# Mutations to a helical minibinder against an RcpC/CpaB protein

The starting design was a 66-residue minibinder that laid two helices against a Streptomyces Flp pilus assembly protein, an RcpC/CpaB domain-containing protein of which the sequence here may be one domain. All structures and binding effects described were computed, not measured.

Target sequence: MSAPIRIADAATVRLLSPGDCVDVLMIGSEDTSARVVASSVRVAHVPKSGDTGPGDGADGALIVVSVPRRTATVLAGAAADSRLAVTLC

Starting design: SNVFEAFFYFWDYVERKLRELNRLLREAREAGDEEAARRYEKALEILYRVVDMGVDEMERLARRLQ

Folding the sequences together gives this model.
């Protein structure tokens, strides 16, 4: 399924392309979890603007990934509790 | 669980990934494969940004626990 996730570092998102393989990490939770929460995730879409939506000056950027529903649920939970980052596979 | 354990797992992941990417980059340059070299250089750039985020987070939490 297509799942939107917000990557905390917008500069990283500008380096991504559709079709890229990424590992997704959560960073900065109450328990200091800095760990991989999803591996080998395919980037489906990278919005070109990179603009943040209305509101507080969050510098992150949105990407769309293609993942199983279980993974989308895990990513949504991780995003609620921490910042998300990616590395290329 | 604790800050020390999270830091170890993060460092292990980063070290393994750094080692592999540097090997791949060296091999691409030796083969003259500029497109592959650019990809691995980009992957390293992204990885270093993540390392900076992880270090900043661990330092912040270390201060909180004092």
């Amino acid at each position: 399924m297509s799942a939107p996730i917000r990557i905390a570092d917008a500069a990283t998102v500008r380096l991504l392309s559709p079709g890229d393989c990424v590992d997704v990490l959560m960073i900065g939770s109450e328990d200091t979890s800095a760990r991989v929460v999803a591996s080998s995730v395919r980037v489906a879409h990278v919005p070109k603007s990179g603009d943040t939506g209305p509101g507080d000056g969050a510098d992150g950027a949105l990407i769309v990934v293609s993942v199983p529903r279980r993974t989308a649920t895990v990513l949504a939970g991780a995003a609620a509790d921490s910042r998300l980052a990616v590395t290329l596979c | 669980s604790n800050v020390f354990e999270a830091f170890f797992y993060f460092w292990d992941y980063v070290e393994r990934k750094l080692r592999e990417l540097n090997r791949l980059l060296r091999e691409a340059r030796e083969a003259g494969d500029e497109e592959a070299a650019r990809r691995y250089e980009k992957a390293l750039e992204i990885l270093y940004r993540v390392v900076d985020m992880g270090v900043d987070e661990m330092e912040r939490l270390a201060r909180r626990l004092q």

On the binder's first helix, F10 rested on target A34, while Y13 lay against target L25 and V36 and hydrogen-bonded to D23 and T87. Binder K17 formed a salt bridge with target D23 and a hydrogen bond to the L88 backbone. The second helix ran from target L15 and L88, past D9, to I27 and the loop carrying T32.

Each trial mutated the reference, meaning the best binder so far, and was compared with it.

## Trial 1: V3N, F10K, R49K, V50A

On the first helix, V3 had grazed target T32 and F10 had covered A34. On the second, R49 had paired with target D9 and V50 had met T87. The variant was predicted to bind more weakly. No reliable pose emerged, so the loss of nonpolar surface at positions 10 and 50 was only a possible cause.

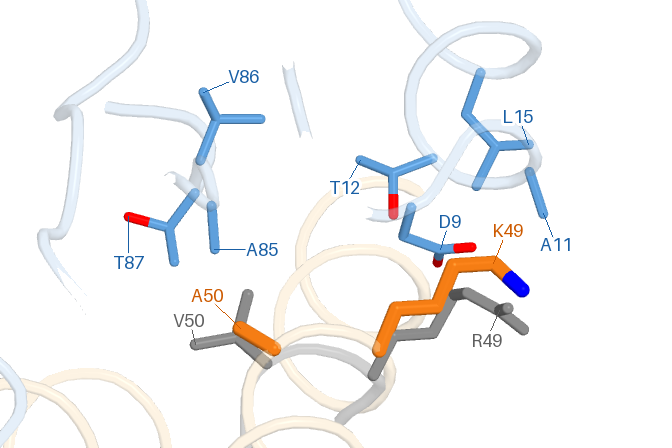
R49K and V50A near target D9 and T87, with old side chains in gray, new ones in orange and target residues in blue. Throughout, dashed lines are the polar contacts of just the one model drawn; the text goes by what most predictions agree on, which may be fewer bonds.

## Trial 2: S1N, E45R, I46Y, R64P

On the second helix, I46 had nestled among target T12, L15 and L88, and E45 had also touched L15; binder S1 and R64 had no lasting contacts. This was a much poorer predicted binder, and its placement was uncertain. Tyrosine may have crowded the leucine patch, or proline may have frayed the helix end.

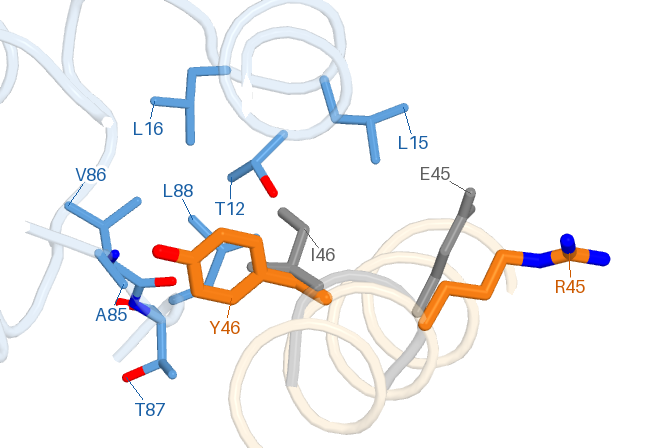
I46Y and E45R, overlaid on the reference pose, beside target T12, L15 and L88.

## Trial 3: F10I, R39Y, I46K, L47H

These mutations replaced F10 at target A34 and I46 at the leucine patch. Binder L47 had only brushed target T87, and R39 had no steady partner. Predicted binding was far weaker. The complex could not be modelled with confidence, but a charged lysine against two leucines was a plausible penalty.

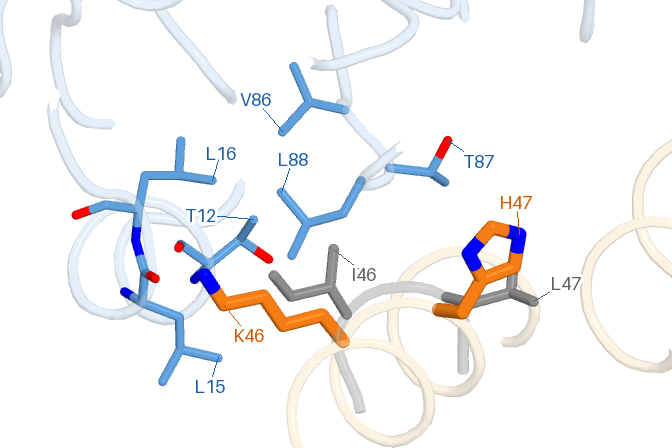
I46K and L47H, overlaid on the reference pose, near target L15, T87 and L88.

## Trial 4: L47D, L61S

Both leucines belonged to the second helix, with L47 at the edge of target T87 and L61 against T32. The result was a poorer predicted binder with no dependable pose. Since L47 hardly met the target, aspartate there may have disturbed the binder's own packing.

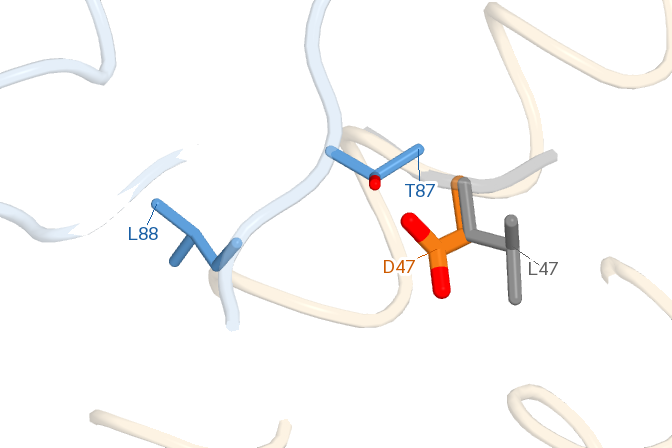
L47D beside target T87 and L88.

## Trial 5: R49N, R64K

Binder R49 had lain against target D9 in a salt bridge, whereas R64 had made no stable contact. The variant was predicted to bind much more weakly. Its position was unresolved, though a short, neutral asparagine could not have kept the charge pair. The starting design remained the reference.

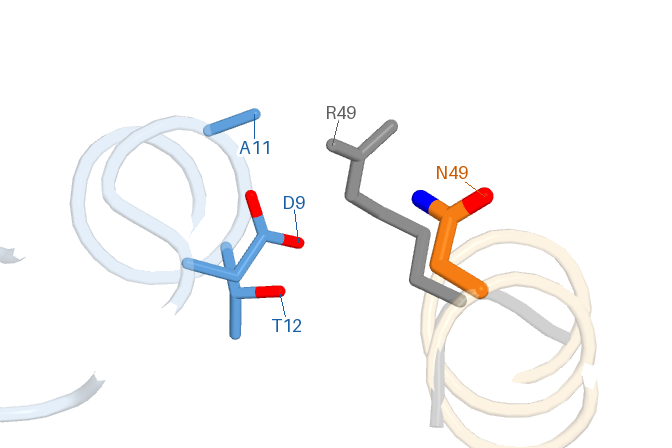
R49N, overlaid on the reference pose, near target D9, A11 and T12.

## Trial 6: A6L, L21Y, K42R, E57Q

On the first helix, A6 had skimmed target T32 and A34, and L21 had no steady partner. On the second, K42 had touched target L15, and E57 had lain on I27 and G28. This variant was predicted to bind much more tightly, and it became the reference with all four mutations.

Binder R42 hydrogen-bonded to the target L15 backbone, lay against L15 and L88, and formed a salt bridge with D20. Binder Y21 hydrogen-bonded to the target L88 backbone, L6 made a backbone hydrogen bond with target S33, and Q57 kept the earlier packing. Elsewhere, binder R49 reached target A11, while binder M53 and D56 engaged target R83, the latter through a salt bridge. Arginine's broad, hydrogen-bonding tip and tyrosine's hydroxyl plausibly secured the region around target L88, but no single mutation could be credited.

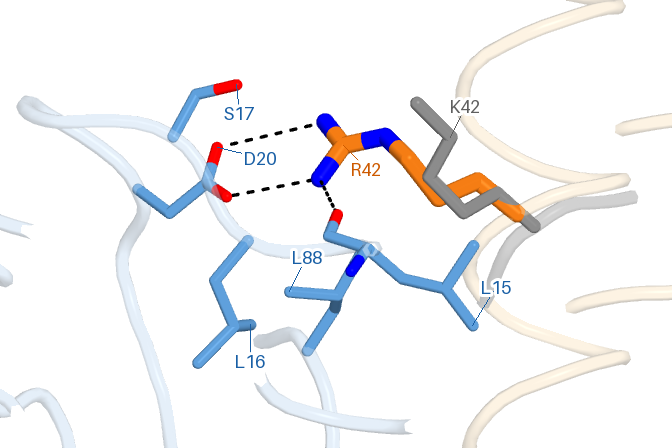
K42R among target L15, D20 and L88.

## Trial 7: D52A, L61V

In the new reference, neither D52 nor L61, both on the second helix, held a steady target contact. The pair of mutations gave a better predicted binder and was carried forward. Binder V61 settled against target T32, A52 stayed out of contact, and L6 lost its bond to target S33. Valine's fit against the loop or alanine's preference for helices could have explained the gain.

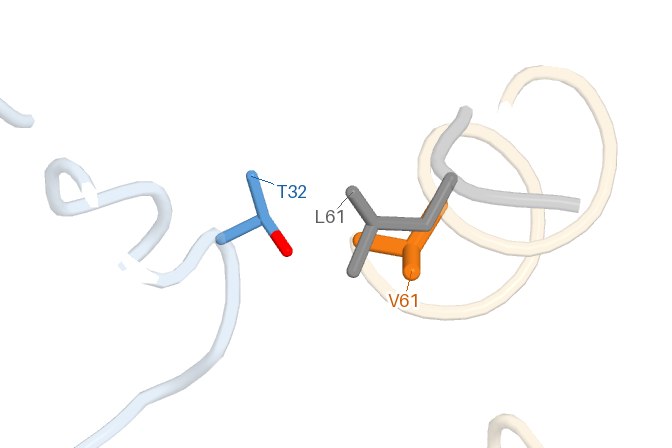
L61V beside target T32.

## Trial 8: L47N, M53Q

Binder M53 had reached from the second helix onto target I27, R83 and A85, and L47 had grazed T87. Binding was predicted to be far weaker. Both replacements made only glancing contacts, and the salt bridge from binder D56 to target R83 disappeared. Glutamine's amide probably suited this largely nonpolar patch less well than methionine, although N47 may also have unsettled the helix.

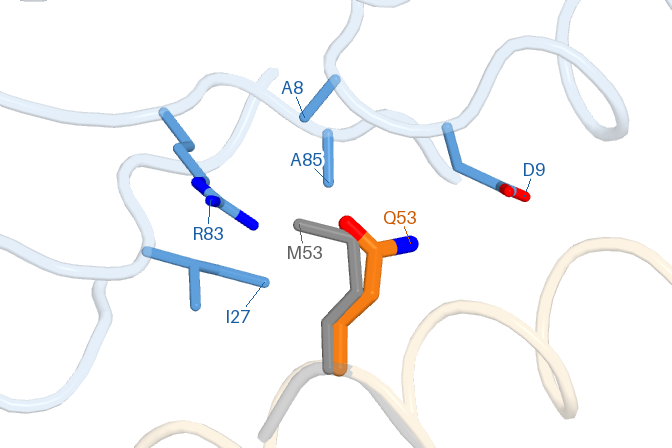
M53Q near target I27, R83 and A85.

## Trial 9: Y13E, E45A

Binder Y13 had hydrogen-bonded to target D23 and T87 while covering L25 and V36; binder E45 had leaned on target L15. The variant was a poorer predicted binder. E13 barely reached target V36, and A45 barely reached L15. The first helix seemed to shift, as binder F10 left target L25 and A34 for T32 and binder W11 met target I27. Losing both the ring and the hydroxyl of Y13 was the likeliest cause.

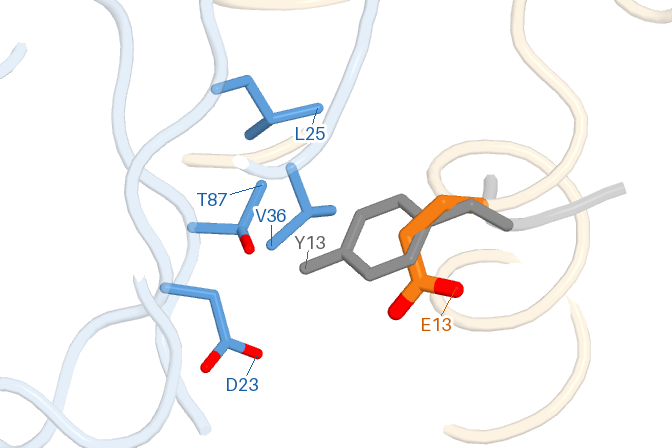
Y13E facing target D23, L25, V36 and T87.

## Trial 10: S1E, N2S, Y21F, Q57E

Binder S1 and N2 had no lasting contacts, and Y21 had bonded to the target L88 backbone. Binder Q57 had covered target I27 and G28 and, in this reference, hydrogen-bonded to R83 and the T32 backbone. Together the mutations weakened predicted binding.

F21 rested on target L88 and C89 but lacked the hydroxyl for a hydrogen bond. E57 lost the bond to target T32 and formed a salt bridge with R83, while binder D56 lost its own. One charge pair apparently just replaced another, leaving the missing backbone bonds uncompensated.

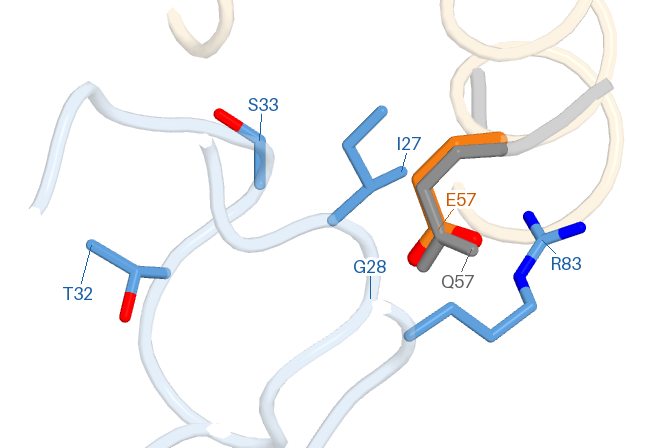
Q57E near target I27, G28, T32 and R83.

## Trial 11: Y21L, M53N

Binder Y21 had held the target L88 backbone, and M53 had covered target I27, R83 and A85. A much poorer predicted binder resulted. L21 found no steady partner, N53 only skimmed target D9 and I27, and binder D56 again parted from target R83. As in trial 8, an amide seemed a poor substitute for methionine, though the lost tyrosine may have shared the blame.

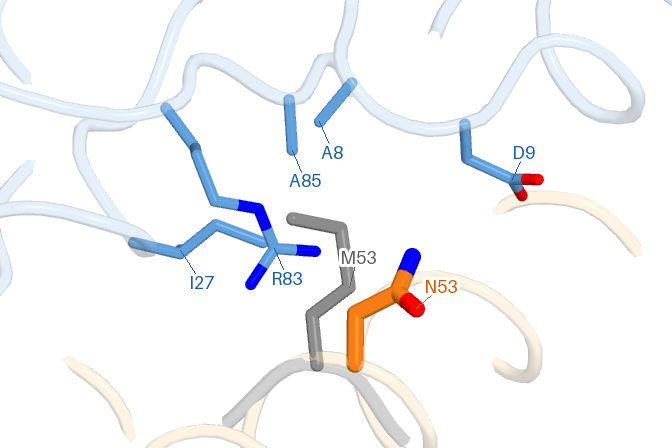
M53N near target D9, I27, R83 and A85.

## Trial 12: R42F, A43F

On the second helix, R42 had engaged target L15, D20 and L88, with A43 tucked against L88. The variant was predicted to bind far more weakly and could not be placed reliably. Phenylalanine could supply none of arginine's polar bonds, and a ring at position 43 may have been too bulky.

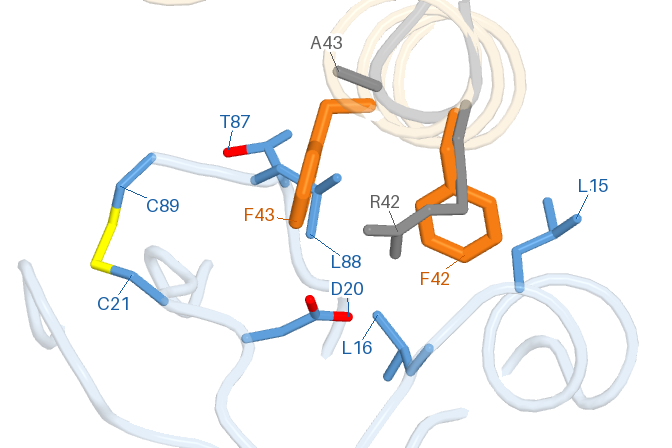
R42F and A43F, overlaid on the reference pose, near target L15, D20 and L88.

## Trial 13: Y21K, R49G

Binder Y21 had bonded to the target L88 backbone, while R49 had paired with target D9 and touched A11. Predicted binding weakened sharply. K21 reached the target C89 backbone instead, G49 made no stable contact, and binder K17 lost its bond to target L88. Together with trial 5, this suggested that the salt bridge to target D9 mattered, although glycine could also have loosened the helix.

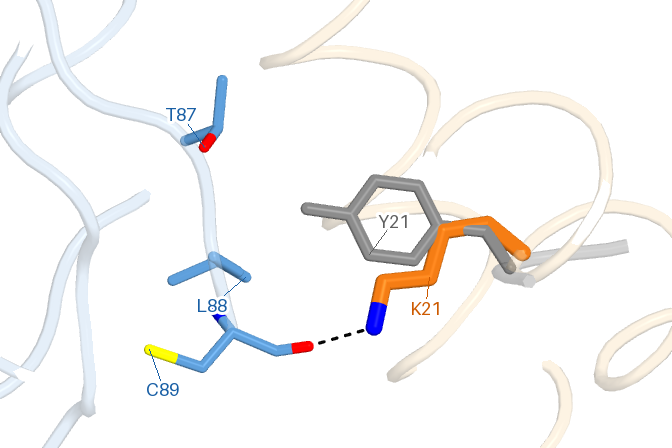
Y21K beside target T87, L88 and C89.

## Trial 14: L6F, R64K

Near opposite ends of the binder chain, L6 had brushed target S33 and R64 had brushed T32. This variant was predicted to bind more weakly. Yet F6 lay against target D31 and T32 with a backbone bond to S33, and K64 formed a salt bridge with target E30. These loop contacts may have come at the expense of the strand, since binder F10 lost target L25 and binder Y13 lost its bond to target D23.

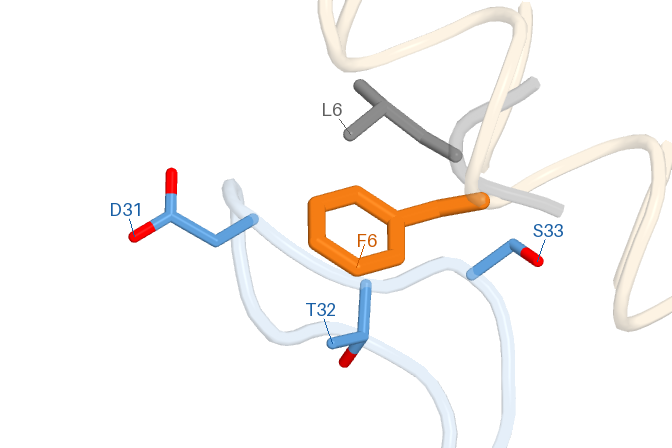
L6F beside target D31, T32 and S33.

## Trial 15: F10L, Y13E, E20R, M53Q

Binder F10 and Y13 had covered target L25, A34 and V36, with Y13 also bonding to D23 and T87. Binder M53 had lain on target I27, R83 and A85, and E20 had no steady partner. The combination was a poorer predicted binder.

E13 brought a negative charge close to target D23, probably repelling it, and L10 made only faint contacts. Q53 kept target I27, R20 bonded to the target C89 backbone, and binder W11 moved into the interface. The setback was smaller than in trial 8, which shared M53Q, so the new contacts may have compensated, or L47N may have added to the earlier loss.

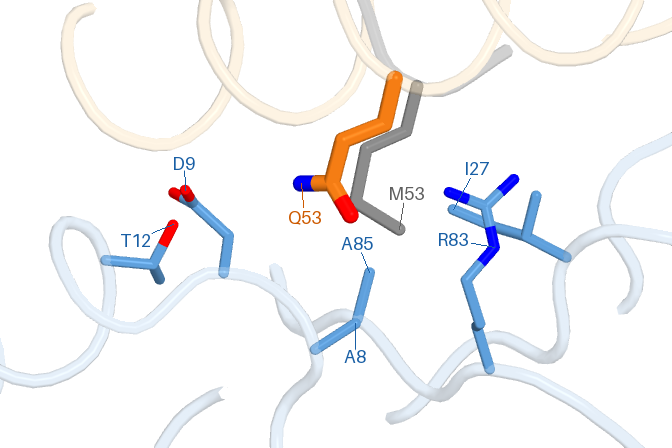
M53Q with target D9, I27, R83 and A85.

## Trial 16: L6A, Y21L, Q57E, V61L

These mutations restored four starting residues. Binder L6 had grazed target S33, Y21 had bonded to target L88, Q57 had bonded to target T32 and R83, and V61 had touched T32. The variant was predicted to bind much more weakly. L21 and L61 fell out of contact, and E57 kept its packing without the hydrogen bonds. Looser attachment at both ends of the interface was the likely reason.

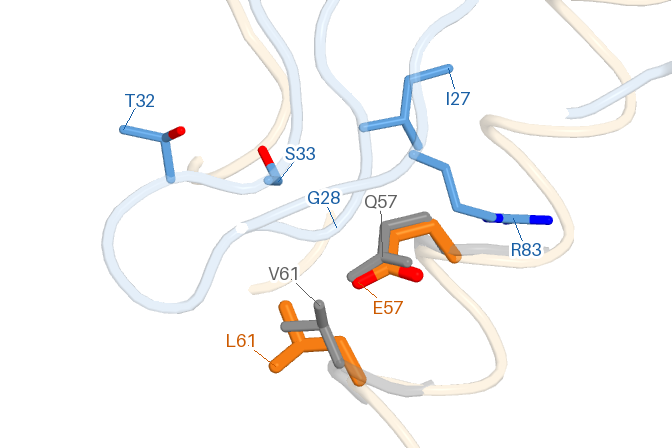
Q57E and V61L near target I27, G28, T32 and R83.

## Trial 17: F10Y, Y21F, I46M, V61I

On the first helix, F10 had covered target L25 and A34, and Y21 had bonded to the L88 backbone. On the second, I46 had met target T12, L15 and L88, and V61 had met T32. Though chemically conservative, the set made a much poorer predicted binder.

M46 additionally reached target L16, I61 moved to target E30 and D31, and Y10 merely grazed target T32. F21 lay on target L88 and C89, but neither it nor binder K17 bonded to the L88 backbone. The added packing apparently could not replace the lost strand contacts.

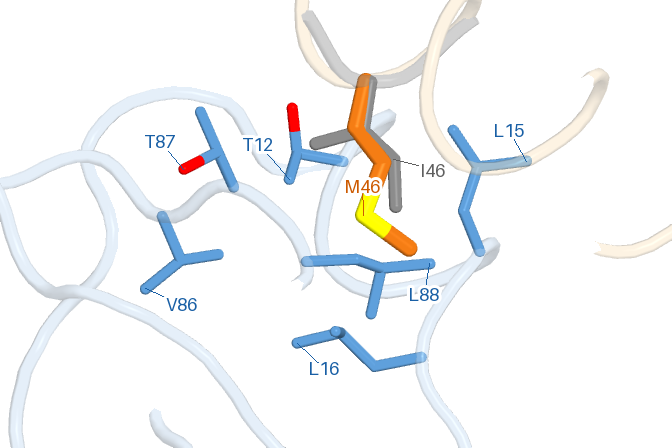
I46M among target T12, L15, L16 and L88.

## The final design: A6L, L21Y, K42R, D52A, E57Q, L61V

The best design came from trial 7 and included the mutations of trial 6. It had a confidently modelled interface and was predicted to bind much more tightly than the start.

Final design: SNVFELFFYFWDYVERKLREYNRLLREAREAGDEEAARRYERALEILYRVVAMGVDQMERVARRLQ

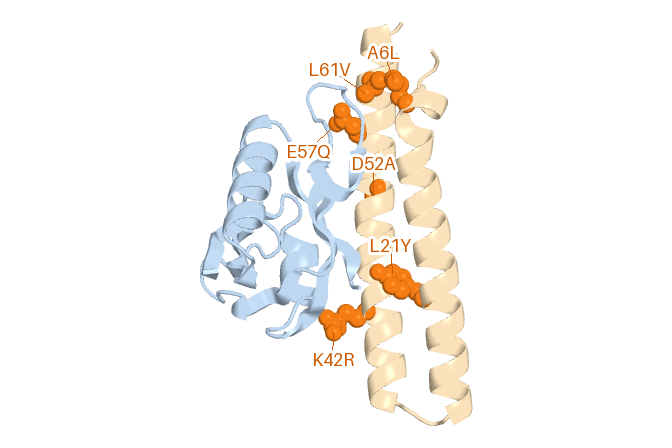
The whole final complex, with the target in pale blue, the binder in pale orange and side chains that differ from the start as orange spheres.

## What this target wants from a binder

Every trial combined mutations, so preferences at single positions remained inferences. On the first helix, the predictions favored aromatic F10 and Y13 over target L25, A34 and V36, with the Y13 hydroxyl and a positive K17 meeting target D23. They also favored tyrosine at position 21, which joined K17 in bonding to the target L88 backbone.

On the second helix, they favored arginines at 42 and 49 opposite target D20 and D9, a small A43 and a branched I46 at the leucine patch, and methionine at 53 over target I27 and A85. An acidic D56, a neutral, hydrogen-bonding Q57 and a compact V61 completed the interface at target R83 and T32.

The predictions disfavored variants with an acid at binder position 13, polar residues at 47 or 53, aromatic rings at 42, 43 or 46, or no arginine at 49. Extra loop contacts were not favored when they came with a looser hold on target D23, L25 or the L88 backbone.